User: How can a nanobody grip a site where exposed valines on beta strands lie among charged aspartates and arginines? The target is the bacterial His-Xaa-Ser system protein HxsD.

Target sequence: MTTSMSDVVVVFSASVQSLGALQEAAYRLIGQASCHIDESDGRYVCRLSPSHLQIDGDELRTHFLNLVTDENLREKVGRETGRLRDVIVALAFGSLAERE

Starting nanobody: EVQLVESGGGLVQAGGSLRLFCAASGFTVSDYPMSWLRQAPGKRREWVALIASDGFIKYADSVKDRFTISRDNAKNTVSLQMNSLKPEDTAIYFCARGGTEGYIVFALSFDYWGQGTQVTVSS

Here is the predicted structure of the unmutated complex.
């Protein structure tokens, strides 16, 4: 008995997993699965329903988790780049503020 | 060594109630997310309800307010109370244990299943 013929349910803690990364990962599965994301009691409950019976549930789960990991990394890089930009802007404005 | 055995299925009239039980061996039910799923003829196995190790509970919209999942840690069982049953609830019901991958993600997919118990709701 396998999970290849069933819904796949993945639950994340909302305190450590962003909704944006989940939505981007779900978007990248269009054509393979529909993804319904509910927030309840500090968690995101992601239900993946394969679009075709030939889609293996274990492969779908693994693919989704890899996409979530990729989107999490993309967010981390975006934050680090944005933080550097904010420091550059602050230094520029700090210099201007020091003018008489 | 991990085993899940469902029981309590049967034939019931629409509007009636039924309680399913899932007896677990080889692990402690309170340490894992546990779920009920169901499969009607010609359909994919549909998720019905989830109870996480910390007591978090979630239901599929189709059964919300009619079904109640619960856990009895002393008996190492999970149960599903099904009220206001409809012919559409006719299916084989499976108890399943979810896998965990640390504190960030849990219940990734269901790694152990019972053999199922038939529920038939007649009009």
């Amino acid at each position: 008995m396998t999970t290849s013929m069933s819904d796949v349910v993945v639950v994340f803690s909302a305190s450590v997993q962003s909704l944006g990364a989940l939505q981007e990962a779900a978007y990248r599965l269009i054509g393979q699965a529909s993804c319904h994301i509910d927030e309840s009691d500090g968690r995101y409950v992601c239900r993946l329903s394969p679009s075709h019976l030939q889609i293996d549930g274990d492969e779908l789960r693994t693919h989704f988790l890899n996409l979530v990991t990729d989107e999490n990394l993309r967010e981390k890089v975006g934050r680090e780049t944005g933080r550097l930009r904010d420091v550059i802007v602050a230094l520029a404005f700090g210099s201007l503020a020091e003018r008489e | 060594e991990v085993q899940l055995v469902e029981s309590g299925g049967g034939l019931v009239q629409a509007g009636g109630s039924l309680r399913l039980f899932c007896a677990a061996s080889g692990f402690t039910v309170s340490d894992y997310p546990m779920s009920w799923l169901r499969q009607a003829p010609g359909k994919r196995r549909e998720w019905v309800a989830l109870i996480a190790s910390d007591g978090f509970i979630k239901y599929a919209d189709s059964v919300k307010d009619r079904f109640t999942i619960s856990r009895d840690n002393a008996k190492n069982t999970v149960s599903l109370q099904m009220n206001s049953l409809k012919p559409e609830d006719t299916a084989i019901y499976f108890c399943a244990r979810g896998g965990t991958e640390g504190y960030i993600v849990f219940a990734l997919s269901f790694d152990y299943w019972g053999q199922g118990t038939q529920v038939t709701v007649s009009s």

Reply: It has to cover greasy side chains while finding partners for the polar groups it shields from water. Every structure here is predicted, and every verdict on binding is computed from those structures rather than measured. Numbering runs sequentially along each chain, with no antibody scheme, and each mutant is compared with the baseline, the best design so far.

User: What does F56W/F106N do?

Reply: The binder's Phe56, in CDR2, rests against target Ser40, Asp41, Arg43 and Val45. Its Phe106, in CDR3, touches target Val11 and Arg43 and pairs backbones with Val11. Computed binding goes down, with no reliable pose. Either the bulkier indole or the loss of the ring at 106 could be responsible.

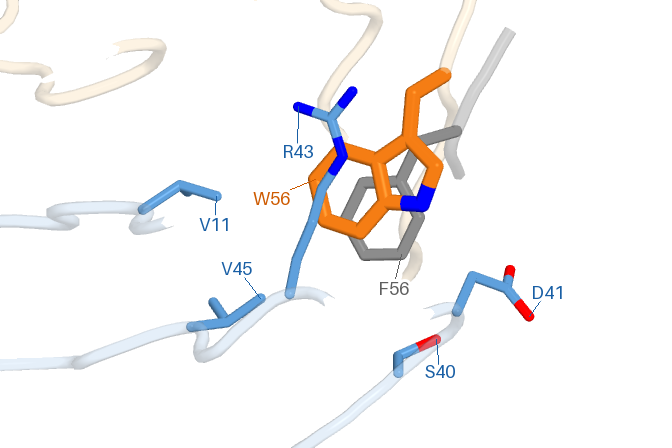
F56W is shown near target Val11, Ser40, Asp41, Arg43 and Val45, with the old side chain gray, the new one orange and target residues blue. Dashes in these pictures mark polar contacts in a single prediction; the text follows the consensus of the predictions, so the two can differ.

User: And F56S/F110S?

Reply: This replaces the same Phe56 along with CDR3's Phe110, which grazes target Val9. The mutant is expected to be a weaker binder. Its placement is uncertain, though two serines plausibly offer too little nonpolar surface.

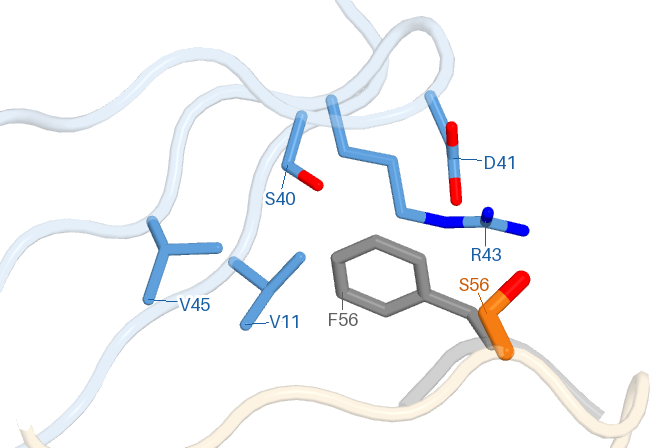
F56S is overlaid on the baseline pose beside target Ser40, Arg43 and Val45.

User: What about F56D/L108F?

Reply: Besides Phe56, this changes CDR3's Leu108, which lightly brushes target Val8, Val9, Val10 and Arg61. The predicted effect is negative, and no dependable pose emerges. A carboxylate near target Asp41 may be repelled, but the swaps cannot be separated.

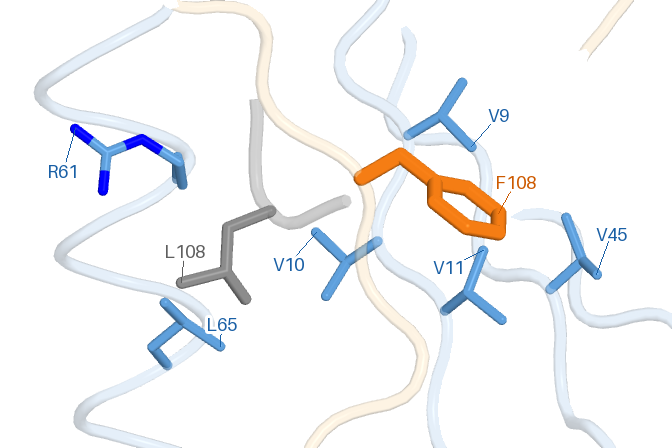
L108F is laid onto the baseline pose near target Val9, Val10 and Arg61.

User: How does F110Y fare?

Reply: The binder's Phe110 only skims target Val9. Computed binding stays about the same, so the baseline is kept. The tyrosine brushes target Asp7 and Val9, and its hydroxyl apparently adds little.

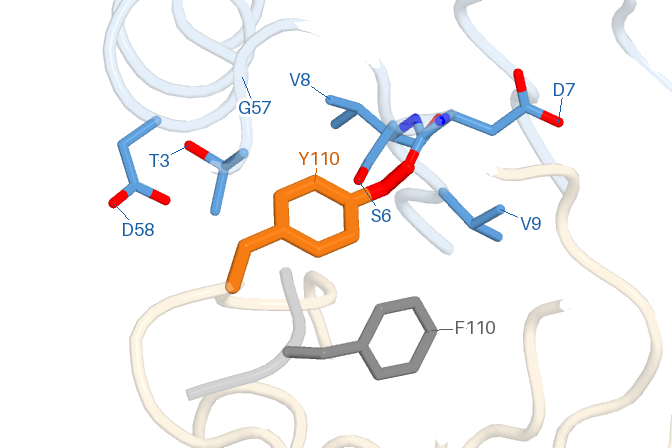
F110Y appears with target Asp7, Val8, Val9 and Asp58.

User: What happens with F106L/L108N?

Reply: The binder's Phe106 lies against target Val11 and Arg43, while its Leu108 has only glancing contacts. The pair is predicted to diminish binding. Without a trustworthy pose, lost CDR3 packing is only a guess.

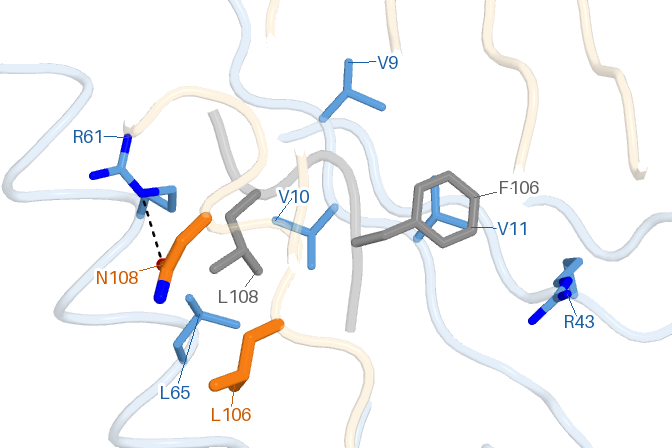
F106L/L108N is shown among target Val9, Val11, Arg43 and Arg61.

User: And S109L?

Reply: Ser109 in CDR3 touches target Arg61 and hydrogen-bonds to it. The swap is expected to reduce affinity. The new arrangement is unclear, but leucine lacks the hydroxyl and may be too large here.

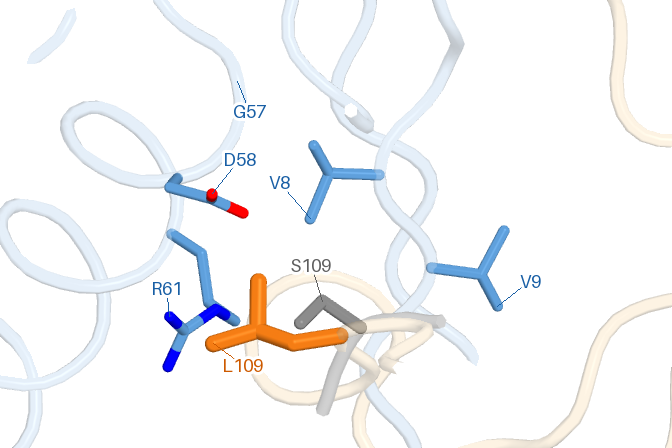
S109L is superimposed on the baseline pose near target Asp58 and Arg61.

User: What does L108N do alone?

Reply: The binder's Leu108 just reaches target Val8, Val9, Val10 and Arg61. Computed binding goes down, leaving no convincing pose. Such faint contacts do not explain the loss; asparagine's short polar side chain may fit poorly or alter the loop's shape.

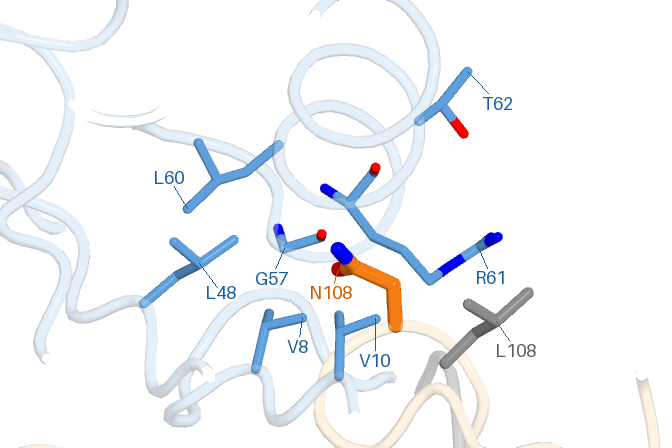
L108N is placed on the baseline pose beside target Val8, Val10 and Arg61.

User: How about F56I/I104D?

Reply: The binder's Phe56 covers the patch around target Val45, and its Ile104 touches target Val16 and pairs backbones with Ser13. This mutant is expected to be a weaker binder. Its pose is unresolved, but losing the ring or putting a charge against nonpolar surface could each be costly.

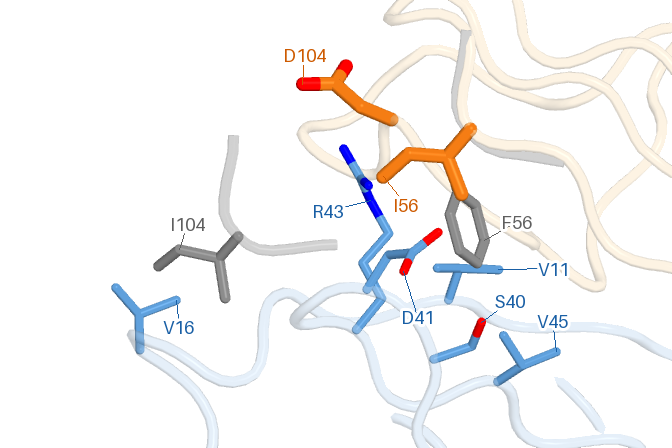
F56I/I104D is overlaid on the baseline pose with target Val16, Arg43 and Val45.

User: And K58R/L108M?

Reply: Lys58 in CDR2 forms a salt bridge with target Asp38 and leans on Val45, while the binder's Leu108 makes marginal contact. The predicted effect is negative. Both swaps are conservative, and no reliable pose is available to explain the result.

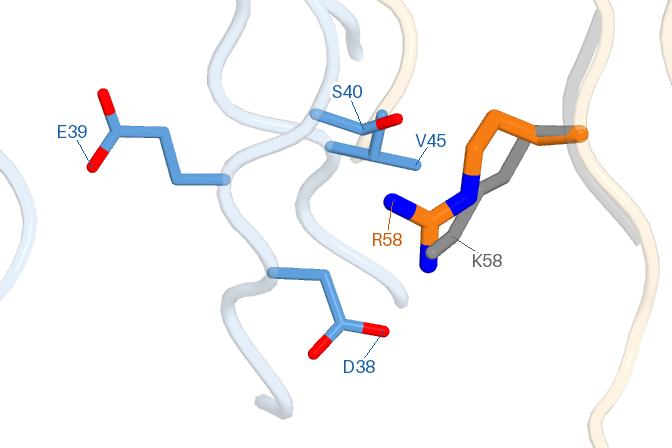
K58R is laid onto the baseline pose near target Asp38, Glu39 and Val45.

User: What comes of F56V/S109K?

Reply: This replaces the binder's ring over target Val45 and its hydroxyl bonded to target Arg61. Together the swaps are predicted to diminish binding. The geometry is uncertain, though valine covers less surface and lysine could repel the arginine.

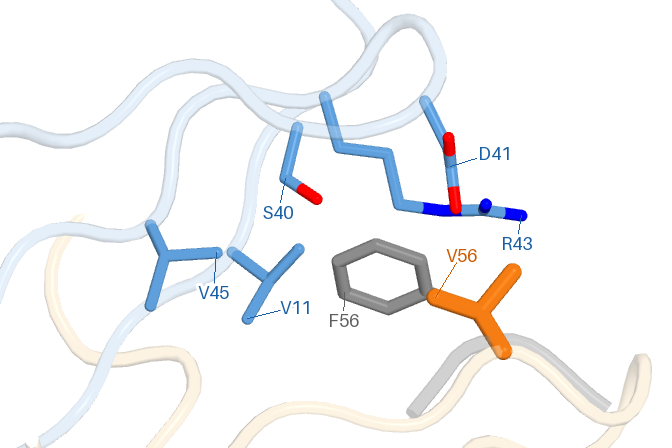
F56V is superimposed on the baseline pose beside target Ser40, Arg43 and Val45.

User: What about K58H/Y103G?

Reply: The binder's Lys58 pairs its charge with target Asp38, and CDR3's Tyr103 has no lasting target contact. Computed binding goes up sharply, making this the baseline. His58 hydrogen-bonds to target Asp38 and still touches Val45, while Gly103 makes no steady contact. Glycine may let CDR3 settle differently, but neither swap can be credited alone.

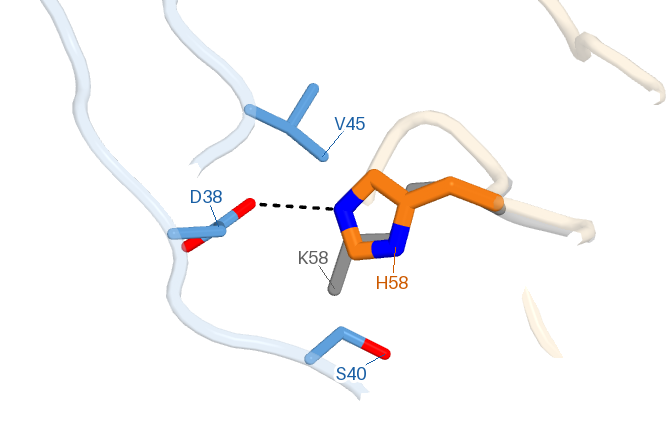
K58H is shown with target Asp38, Ser40 and Val45.

User: What does E101K do?

Reply: CDR3's Glu101 forms a salt bridge with target Arg61 in the starting design but has no steady partner in this baseline. The swap is expected to reduce affinity. Lys101 also finds no partner, although the binder's Arg44 gains a hydrogen bond to target Ser49. The contacts leave the loss unexplained; longer-range repulsion from Arg61 is one possibility.

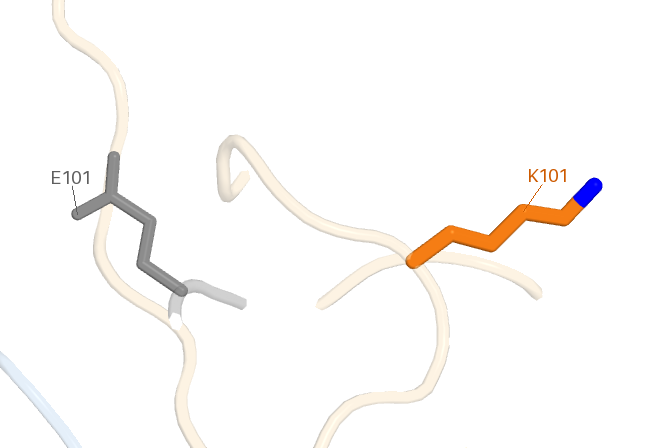
E101K is shown with the old binder laid onto the new pose and no target residue close enough to draw.

User: And F56Y/F106V?

Reply: The binder's Phe56 now touches target Val11 as well as its usual patch, and its Phe106 holds Val11 through packing and backbone pairing. The mutant is expected to be a much weaker binder. Tyr56 keeps the patch but loses Val11, and Val106 contacts target Arg61 instead of Val11. This suggests that CDR3 slips off its strand pairing, through either swap or both.

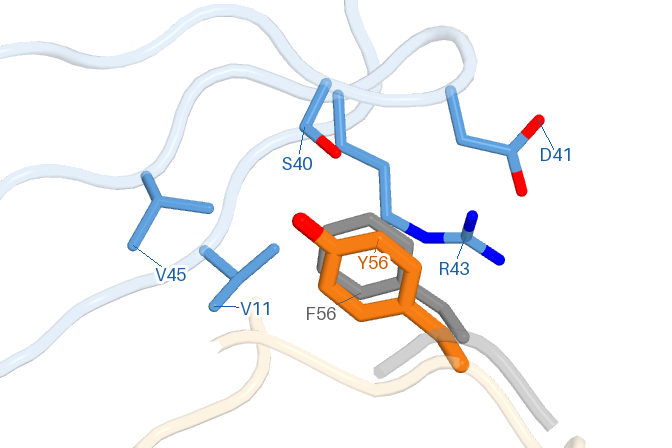
F56Y appears beside target Val11, Ser40, Asp41, Arg43 and Val45.

User: How does G99Y fare?

Reply: Gly99 in CDR3 has no persistent target contact. The swap is predicted to boost binding and joins the baseline. Tyr99 lies against target Arg61 and hydrogen-bonds to it, probably helping because an aromatic ring and hydroxyl both suit a flat, charged guanidinium group. Elsewhere, the binder's Gly103 pairs backbones with target Ser13, its Phe106 reaches Val9 and its Arg44 reaches Asp7, while its Val105 leaves Phe12.

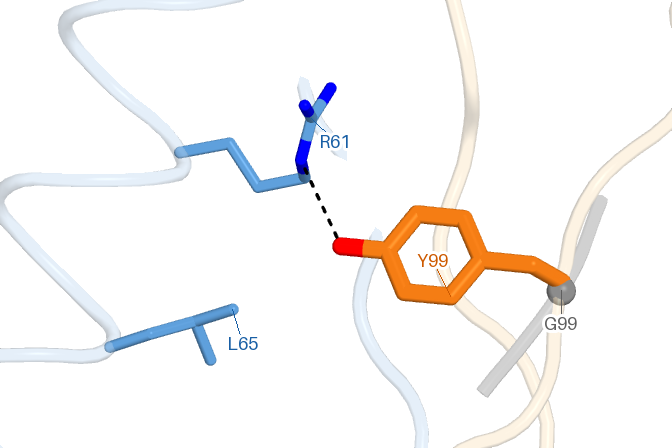
G99Y is shown with target Arg61 and Leu65.

User: What about H58A/L108Q?

Reply: The binder's His58 bonds to target Asp38 and touches Val45, and its Leu108 uses its backbone to hydrogen-bond with target Val9 and Arg61. The pair is expected to enhance affinity, and both swaps carry forward. Gln108 keeps those bonds and adds packing against target Val8 and Val9, whereas Ala58 merely grazes Val45. The binder's Arg44 and Trp47 lose packing with target Asp7, as does its Ala107 with Val10. Glutamine reaches farther than leucine or asparagine, which may help, but its effect is not isolated.

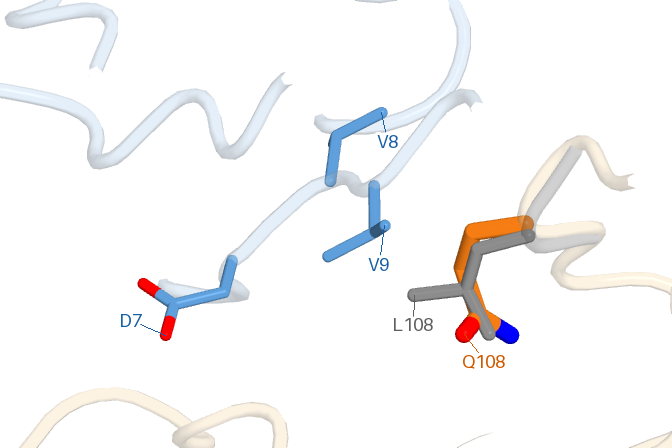
L108Q appears next to target Asp7, Val8 and Val9.

User: And D54Q/Q108E?

Reply: Asp54 in CDR2 makes a salt bridge with target Arg43, and the binder's Gln108 lies along target Val8 and Val9. Computed binding goes down steeply, with no credible pose. Removing the ion pair and putting a charge beside valines are both plausible causes.

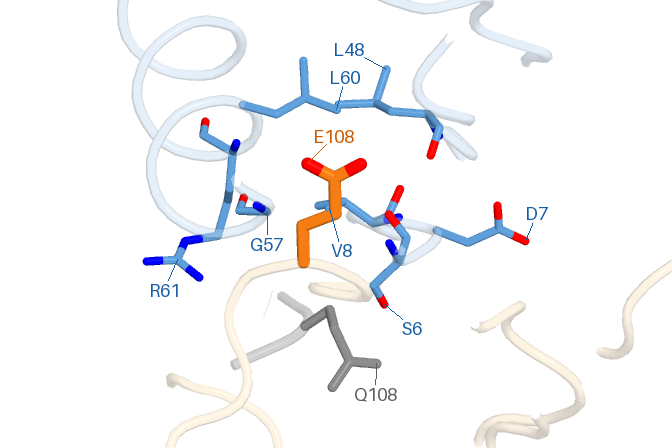
Q108E is overlaid on the baseline pose near target Asp7, Val8 and Arg61.

User: Which design comes out best overall?

Reply: The one carrying K58A/G99Y/Y103G/L108Q is expected to be a far stronger binder than the start, and its interface is modelled with confidence.

Its sequence: EVQLVESGGGLVQAGGSLRLFCAASGFTVSDYPMSWLRQAPGKRREWVALIASDGFIAYADSVKDRFTISRDNAKNTVSLQMNSLKPEDTAIYFCARGYTEGGIVFAQSFDYWGQGTQVTVSS

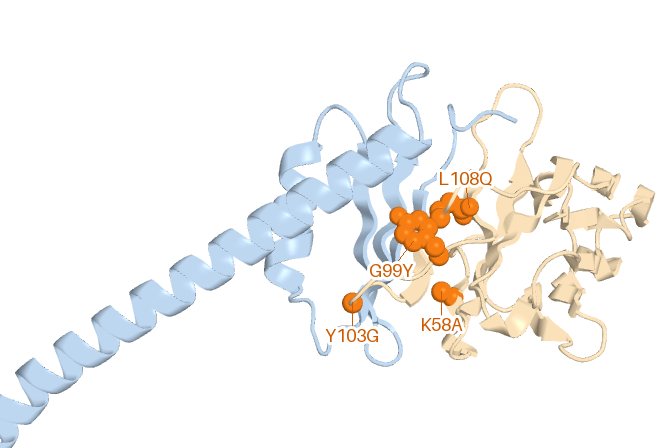
The whole complex shows the target in pale blue and the binder in pale orange, with side chains that differ from the start as orange spheres.

User: What does this target want from a binder?

Reply: The predictions favor backbone pairing along the target's N-terminal stretch: the binder's Arg45 with Met5 and Asp7, its Gln108 with Val9, its Val105 and Phe106 with Val11, and its Gly103 with Ser13. Nonpolar side chains surround those bonds. The binder's Phe56 and Phe106 both cover target Val11, and its Ile104 meets target Val10, Phe12 and Leu65.

For the target's arginines, the predictions favor tyrosine at binder position 99 against Arg61 and aspartate at 54 against Arg43. A salt bridge from binder position 58 appears dispensable, and 110 accepts phenylalanine or tyrosine in the starting design.

Single swaps argue against lysine at 101, asparagine at 108 and leucine at 109. Paired swaps suggest, less directly, avoiding any replacement of Phe56, Phe106 or Asp54, and keeping acidic side chains away from binder positions 104 and 108.